User: The target is an archaeal methylated-DNA-[protein]-cysteine S-methyltransferase DNA binding domain-containing protein.

Target sequence: MGKQKEARQNRLIREIYNFVCVNPGVGSAAIYGYLAADLKMRNQGLSARKIGFFIPRYCKKYIRIEKRSEGRMYFPIESLDNKIEDV

Starting nanobody, numbered sequentially along the chain: QVQLAESGGGLVQPGGSLRLSCSASGGFSRIALVGWYRQAPGKQRELVASIFLRLSDKTNYADSVKGRFTISRDNVEKRVYLEMNNLKPEDTAVYYCNAKFARREYWGQGTQVTVSS

This is the structural model for those sequences.
């Protein structure tokens, strides 16, 4: 039980981060649109609102949040540790 | 400013194999996504394969190359490779390495791949 829930959560973190890395300054609606193209993610009951709650709770190490009048915008944190990002 | 360099192109017979290599000045530590694109004369540049370099090694392939091409990375040599097998005349194109992170995007100069009997 815990391992499958943790694996789904970790996958969601990675998918959100990867999308934001190449599409900086998007809101949760755009992130949801990307995730919804994967049937497995659609079956998780995701929505733009749920993604908006997920990011500050689980993705703060990787994603910077800018608050705007039209909503939150998401950017990758560029100064991550070398062990995570080195190729 | 990141500079990309491609190598490994050439002339090969149908059914043959080539391995393309992409290196980046200073390595790939400030890059999140590497893609190989190709452009044949008179056609639009198209994505062939891509690999995420941060948090995961998720790969994507164009339908026309699935099962024949493999994108990979080598952290020791600091290179990204495109291994091309069972090459066909329709794979003939200039192949470009592309690298992205946030608002930054970089292109290599391209390497010619020609598949001809």
């Amino acid at each position: 039980m815990g391992k499958q829930k943790e694996a789904r959560q970790n996958r969601l973190i990675r998918e959100i981060y990867n999308f934001v890395c190449v599409n900086p300054g998007v809101g949760s609606a755009a992130i949801y649109g990307y995730l919804a193209a994967d049937l497995k993610m659609r079956n998780q009951g995701l929505s733009a609102r749920k993604i908006g709650f997920f990011i500050p709770r689980y993705c703060k190490k990787y994603i910077r949040i800018e608050k705007r009048s039209e909503g939150r915008m998401y950017f990758p944190i560029e100064s991550l540790d070398n062990k995570i990002e080195d190729v | 400013q990141v500079q990309l360099a491609e190598s490994g192109g050439g002339l090969v017979q149908p059914g043959g194999s080539l391995r393309l290599s992409c290196s980046a000045s200073g390595g790939f530590s400030r890059i999140a996504l590497v893609g190989w694109y190709r452009q044949a004369p008179g056609k639009q540049r198209e994505l062939v394969a891509s690999i995420f370099l941060r948090l995961s090694d998720k790969t994507n392939y164009a339908d026309s190359v699935k099962g024949r091409f493999t994108i990979s990375r080598d952290n020791v040599e600091k290179r990204v490779y495109l291994e091309m097998n069972n090459l066909k005349p329709e794979d003939t194109a200039v192949y470009y390495c592309n690298a992205k992170f946030a608002r930054r995007e970089y292109w290599g100069q391209g390497t010619q791949v020609t598949v001809s009997s």

Expert: All structures and binding effects discussed here are computed, not measured.

User: What does Phe28Leu/Leu55Gly do to the nanobody?

Expert: It is predicted to be strongly deleterious, with no reliable binding pose. Phe28 in CDR1 has no steady contact, but Leu55 in CDR2 packs against the target's Arg14, Tyr17 and Tyr62. Glycine has no side chain to fill that space, which is the likelier cause.

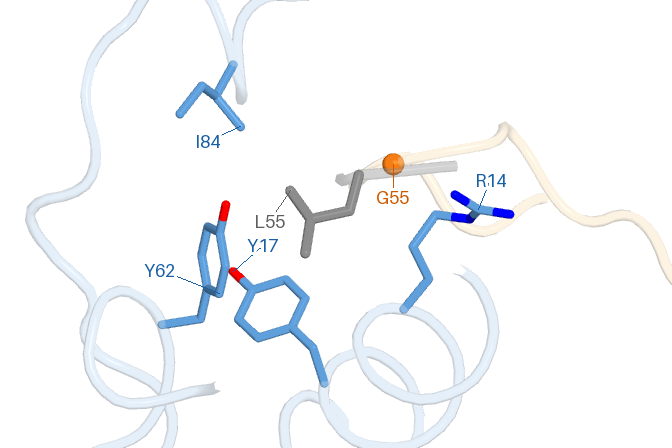
Leu55Gly, overlaid on the earlier pose, near target Arg14, Tyr17 and Tyr62, with the old side chain gray, the new orange and target residues blue. In every panel, a dashed line is a polar contact in that particular model; the text goes by what most predictions agree on, which may be fewer bonds.

User: And Leu33Ser/Phe101Trp?

Expert: Predicted affinity is far lower, and the pose becomes uncertain. Leu33 in CDR1 covers target Val22, while Phe101 in CDR3 lies against target Cys21, Pro76 and Glu78. Serine gives up nonpolar surface and tryptophan adds bulk, so either could spoil the fit.

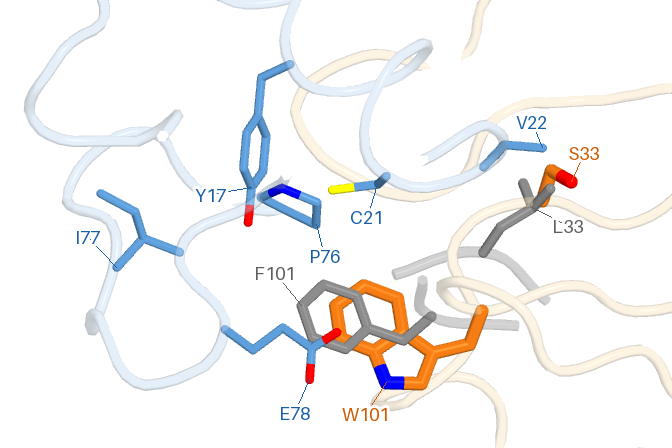
Leu33Ser/Phe101Trp with target Cys21, Val22, Pro76 and Glu78.

User: How does Leu55Phe/Lys58Arg fare?

Expert: This mutant is expected to reduce affinity. Lys58 in CDR2 forms a salt bridge with target Glu15 and a hydrogen bond to target Tyr34. Arginine keeps the charge and phenylalanine keeps position 55 hydrophobic, but both are larger, and no dependable pose emerges to show what changes.

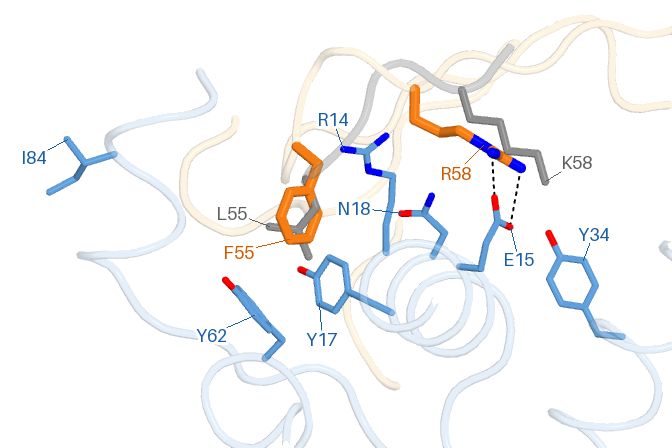
Leu55Phe/Lys58Arg with target Arg14, Glu15, Tyr17 and Tyr34.

User: What about Ser29His/Leu53Ile?

Expert: The pair is predicted to be beneficial and becomes the running best. Neither original residue has a steady contact. His29 in CDR1 now grazes the target's Leu80, Asp81 and Asn82, and Ile53 in CDR2 brushes its Ile84. The gain may be indirect, since binder Arg30 acquires a salt bridge with target Glu78 and binder Ala102 settles against target Pro24.

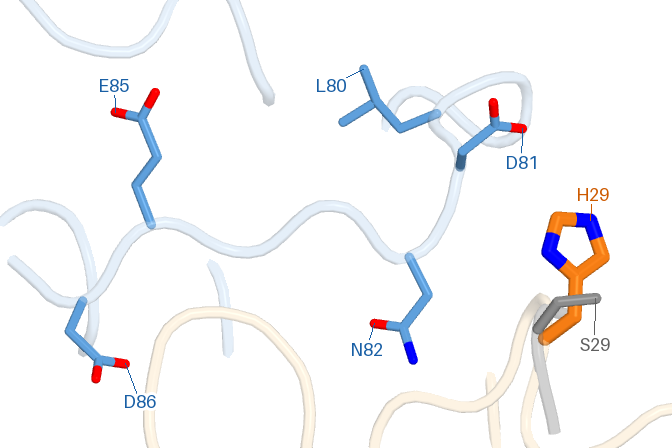
Ser29His with target Leu80, Asp81 and Asn82.

User: From there, what does Arg30Asn/Phe52Gln do?

Expert: Predicted affinity is lower. Uncharged Asn30 loses the salt bridge to target Glu78 and only skims Glu85. In CDR2, Gln52 rests on target Asn18 as phenylalanine does and adds a hydrogen bond to it, as does the backbone of binder Arg54. These bonds apparently fail to offset the lost charge pair, the missing ring and Ala102's separation from target Pro24.

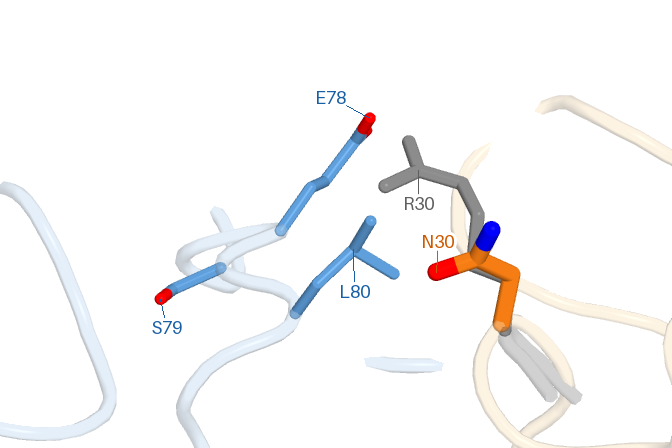
Arg30Asn with target Glu78, Ser79 and Leu80.

User: What if Leu55Phe/Lys58Arg is made on this running best?

Expert: It is predicted to be deleterious here too. Arg58 preserves lysine's bonds to target Glu15 and Tyr34, and Phe55 stays on target Arg14 and Tyr17 while trading Tyr62 for Ile84. Binder Arg30 and Ala102 lose their holds on target Glu78 and Pro24, so the cost may lie elsewhere in the interface.

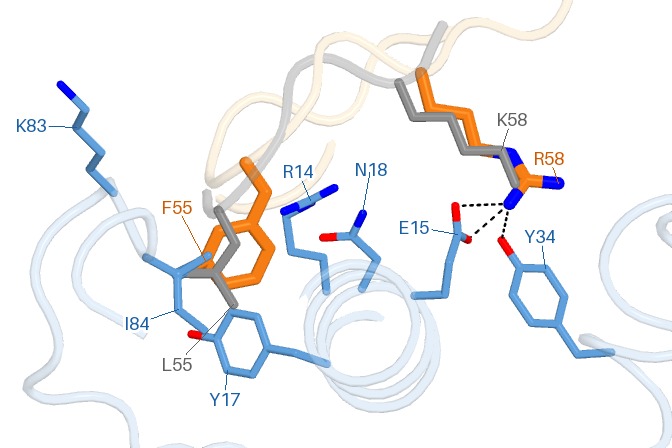
Leu55Phe/Lys58Arg with target Arg14, Glu15, Tyr17, Tyr34 and Ile84.

User: And Ile53Leu/Lys58Arg?

Expert: This is expected to reduce affinity sharply, leaving no credible pose. It undoes Ile53, which only brushes target Ile84, and enlarges the residue facing target Glu15 and Tyr34. Arg58 has now appeared in three unfavorable mutants, though never alone, and the contacts do not explain so large a drop.

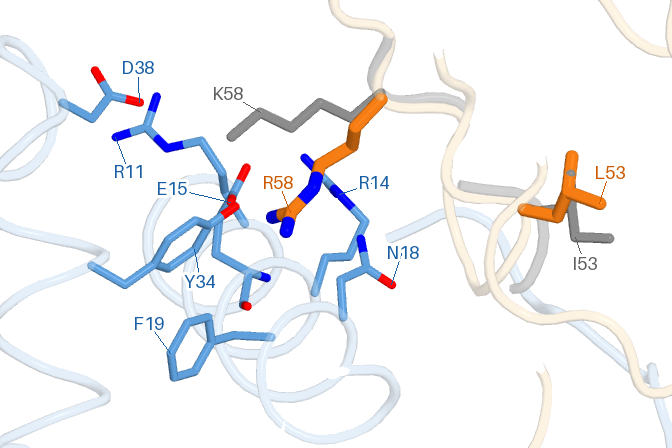
Ile53Leu/Lys58Arg, overlaid on the earlier pose, with target Glu15, Asn18 and Tyr34.

User: What happens with Lys58Thr/Arg103Ala?

Expert: Predicted affinity is higher, making this the running best. Thr58 gives up the bonds to target Glu15 and Tyr34, retaining only light contact with Arg14, Glu15 and Asn18. Position 103 in CDR3 grazes target Pro24 both before and after. The pose shifts, so removing two long, positive side chains may let the nanobody seat better. The salt bridge at 58 appears dispensable.

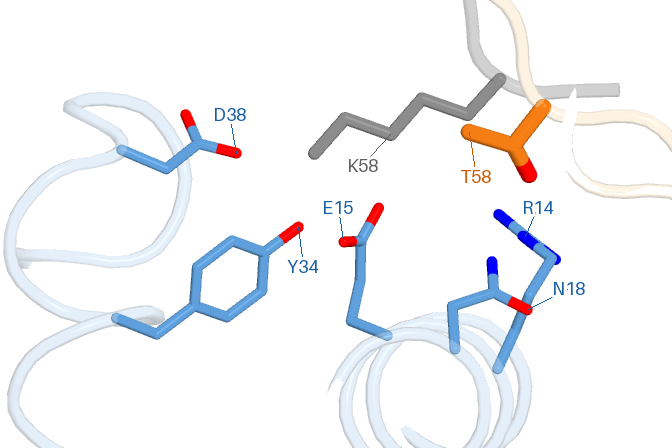
Lys58Thr with target Arg14, Glu15, Asn18 and Tyr34.

User: How about Lys100Ser/Phe101Tyr in CDR3?

Expert: The mutant is predicted to be highly deleterious and has no reliable pose. Lys100 only just reaches target Val22, whereas Phe101 packs against target Cys21, Pro76 and Glu78. Tyrosine's hydroxyl may be hard to accommodate there, although the serine could contribute.

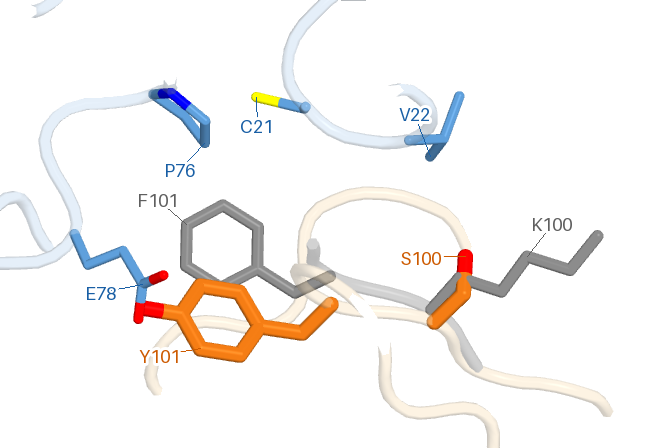
Lys100Ser/Phe101Tyr, overlaid on the earlier pose, with target Cys21, Val22, Pro76 and Glu78.

User: What does Phe52Leu/Leu55Ile do?

Expert: Predicted affinity falls a long way, and the pose is unresolved. In the running best, Phe52 spans target Asn18 and Val22, and Leu55 contacts target Arg14, Tyr17, Tyr62 and Val87. Both replacements are hydrophobic, which suggests that shape matters: leucine lacks the flat ring, and isoleucine branches closer to the backbone.

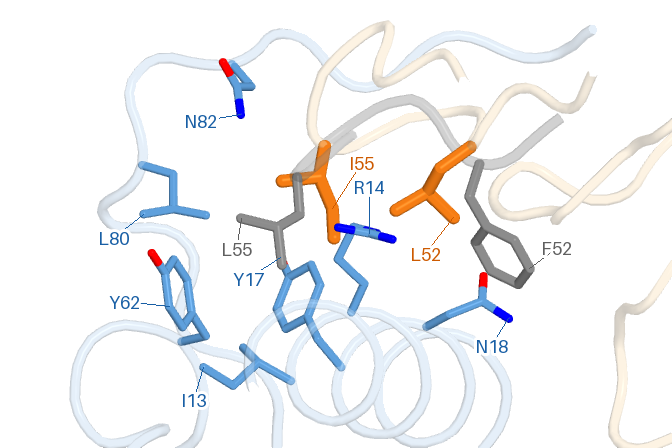
Phe52Leu/Leu55Ile with target Arg14, Tyr17, Asn18 and Tyr62.

User: And Leu33Phe/Ser56Ala?

Expert: These are expected to enhance affinity, and the mutant becomes the running best. Phe33 keeps the contact with target Val22, offering a broader nonpolar face, and binder Lys100 now packs there too. In CDR2, Ser56 only skims target Arg14 and Asp86, while Ala56 makes a backbone-to-backbone hydrogen bond with target Val87. Either replacement could account for the gain.

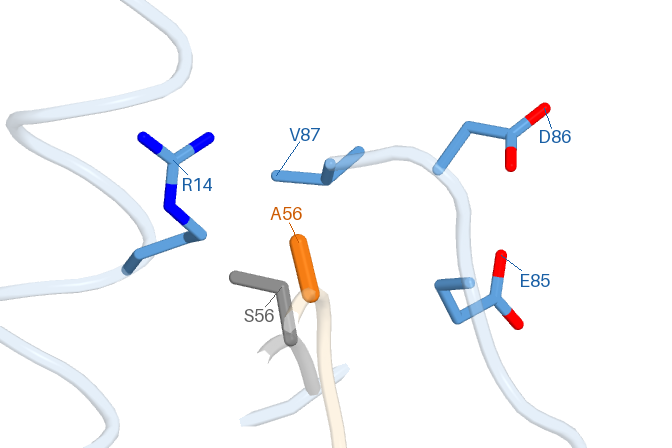
Ser56Ala with target Arg14, Asp86 and Val87.

User: What is the effect of Arg30Leu/Phe101Lys?

Expert: Predicted affinity is much lower, with no trustworthy pose. Arg30 no longer has a steady contact in the running best, so suspicion falls on position 101. Lysine could in principle pair with target Glu78, but it is a poor substitute for a ring lying against target Cys21 and Pro76.

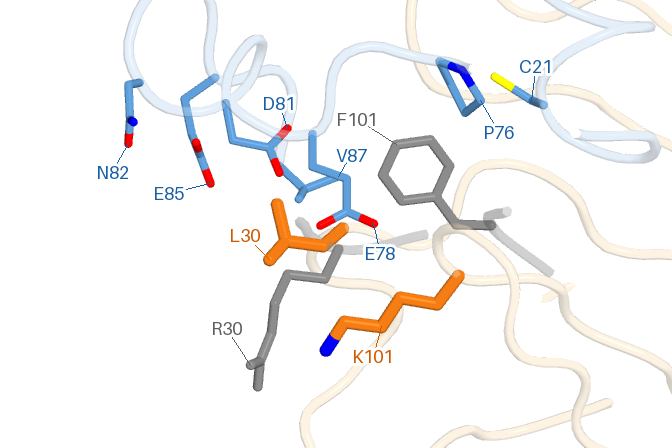
Arg30Leu/Phe101Lys with target Cys21, Pro76 and Glu78.

User: What about Phe52Leu/Arg54Tyr?

Expert: This is predicted to be strongly deleterious, and no clear pose forms. Arg54 both packs against and hydrogen-bonds to target Tyr17, a dual role that a rigid tyrosine may not reproduce. Phe52's ring is also removed from target Asn18 and Val22 again, so the loss cannot be pinned on position 54.

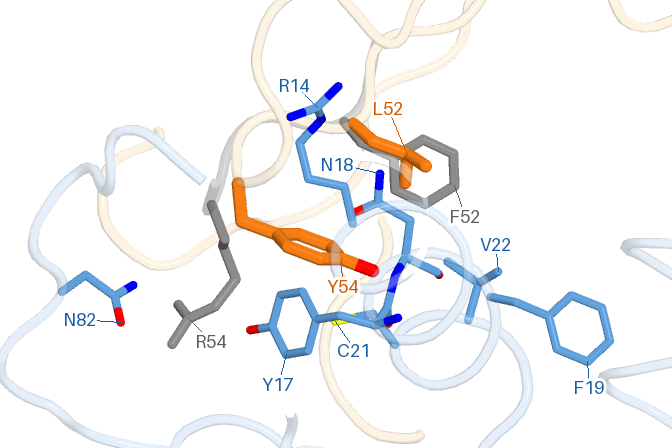
Phe52Leu/Arg54Tyr, overlaid on the earlier pose, with target Tyr17, Asn18 and Val22.

User: And Thr58Ser/Phe101Ile?

Expert: The pair is expected to reduce affinity greatly, leaving the pose in doubt. Thr58 has only glancing contact with target Arg14 and Asn18, so its methyl group seems the smaller loss. Isoleucine is nonpolar but probably cannot cover target Cys21, Pro76 and Glu78 as Phe101 does.

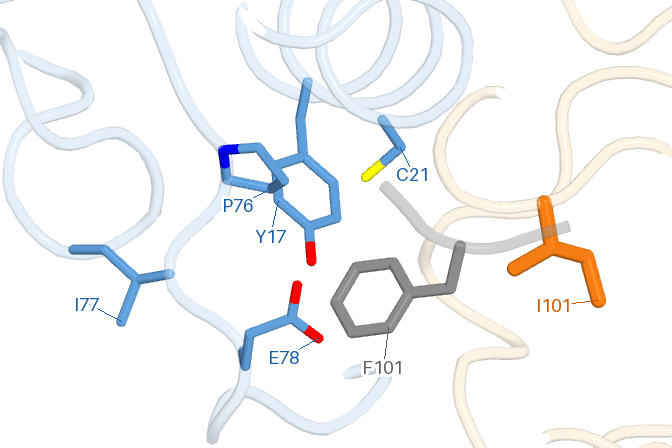
Phe101Ile with target Cys21, Pro76 and Glu78.

User: How does His29Tyr/Lys100Arg fare?

Expert: Predicted affinity is far lower, without a dependable pose. His29 has no steady contact at this stage, and Lys100 lies against target Val22. Arginine's wider tip might crowd that spot, but the contacts offer no firm explanation.

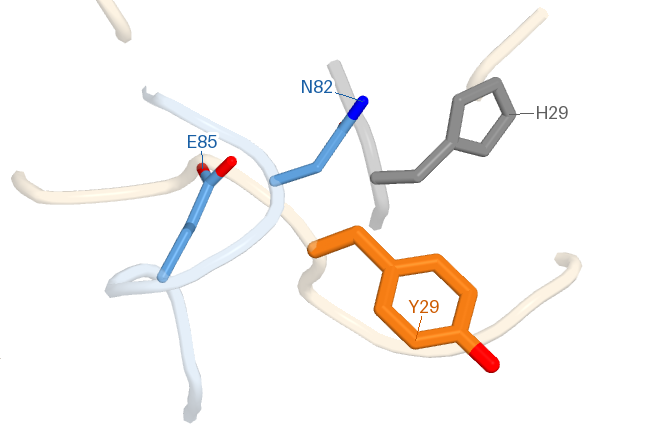
His29Tyr with target Asn82 and Glu85.

User: What does Leu55Phe/Ala56Arg do?

Expert: It is predicted to be neutral, so the running best stays. Phe55 retains target Arg14, Tyr17 and Tyr62 and swaps Glu85 for Ile84. Arg56 loses the backbone bond to target Val87 and packs against target Arg14, bringing like charges together. Binder Arg54 gains a backbone bond to target Ile84, and target Lys83 pairs with binder Asp57 but also nears binder Arg73. Attractions and repulsions seem to cancel.

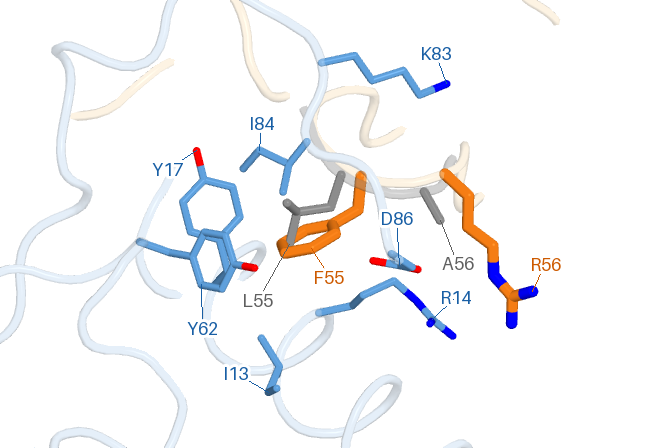
Leu55Phe/Ala56Arg with target Arg14, Tyr17, Tyr62, Lys83 and Ile84.

User: And Phe33Tyr/Ala103Leu?

Expert: This mutant is predicted to be severely deleterious. Tyr33 still sits on target Val22. Whereas Ala103 grazes target Pro24, Leu103 packs against Cys21, Pro76 and Glu78, the target patch that Phe101 uses. The pose shifts and binder Leu55 loses target Tyr62, so leucine may compete for that patch and disturb the wider fit.

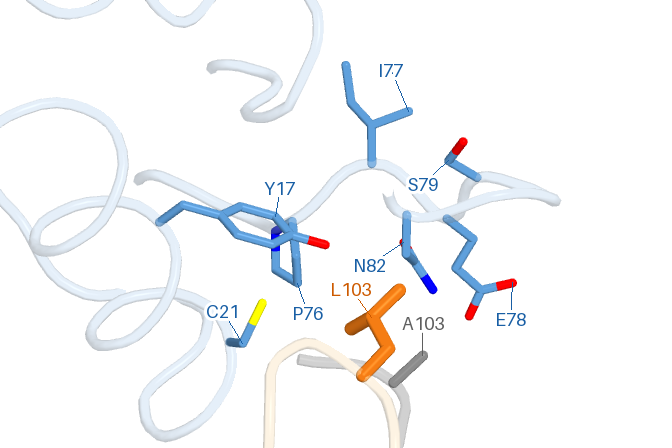
Ala103Leu, with the earlier binder overlaid on the new pose, near target Cys21, Pro76 and Glu78.

User: What about Arg54Val/Leu55Val?

Expert: Predicted affinity drops steeply, and no reliable pose remains. Valine's side chain cannot supply Arg54's hydrogen bond to target Tyr17, and it is probably too short to match Leu55's packing on target Arg14, Tyr17, Tyr62 and Glu85.

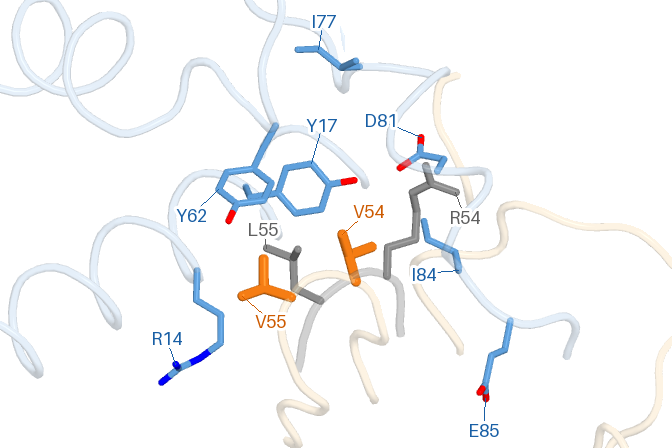
Arg54Val/Leu55Val with target Arg14, Tyr17, Tyr62 and Glu85.

User: Which design is best overall, and what does this target want from a binder?

Expert: The best carries Ser29His/Leu33Phe/Leu53Ile/Ser56Ala/Lys58Thr/Arg103Ala. Its predicted affinity is far higher than the starting nanobody's, with moderate confidence in the modelled interface.

Final sequence: QVQLAESGGGLVQPGGSLRLSCSASGGFHRIAFVGWYRQAPGKQRELVASIFIRLADTTNYADSVKGRFTISRDNVEKRVYLEMNNLKPEDTAVYYCNAKFAAREYWGQGTQVTVSS

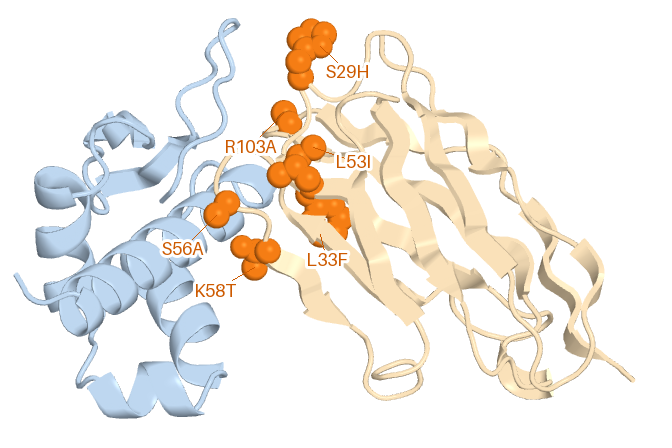
The final complex, with the target pale blue, the binder pale orange and side chains that differ from the start as orange spheres.

The predictions favor close packing along the target's helical face at Arg14, Tyr17, Asn18, Cys21 and Val22. In CDR2, that means phenylalanine at 52 over target Asn18 and Val22, arginine at 54 bonding to Tyr17, and leucine at 55 against Arg14, Tyr17 and Tyr62, with phenylalanine tolerated there in one combination. In CDR3, they favor phenylalanine at 101 on target Cys21, Pro76 and Glu78, supported by binder Ala102's backbone bond to Cys21 and binder Arg104's salt bridge to Glu78. Binder Ala32 also rests on target Cys21, while Phe33 and Lys100 cover target Val22.

Around this core, the predictions favor small residues: alanine at 56, whose backbone bonds to target Val87, threonine at 58 and alanine at 103. They disfavor replacing Phe52 or Phe101, putting glycine or a beta-branched residue at 55, arginine at 58 and bulk at 103. Because every mutant pairs two replacements, these single-position preferences remain inferences.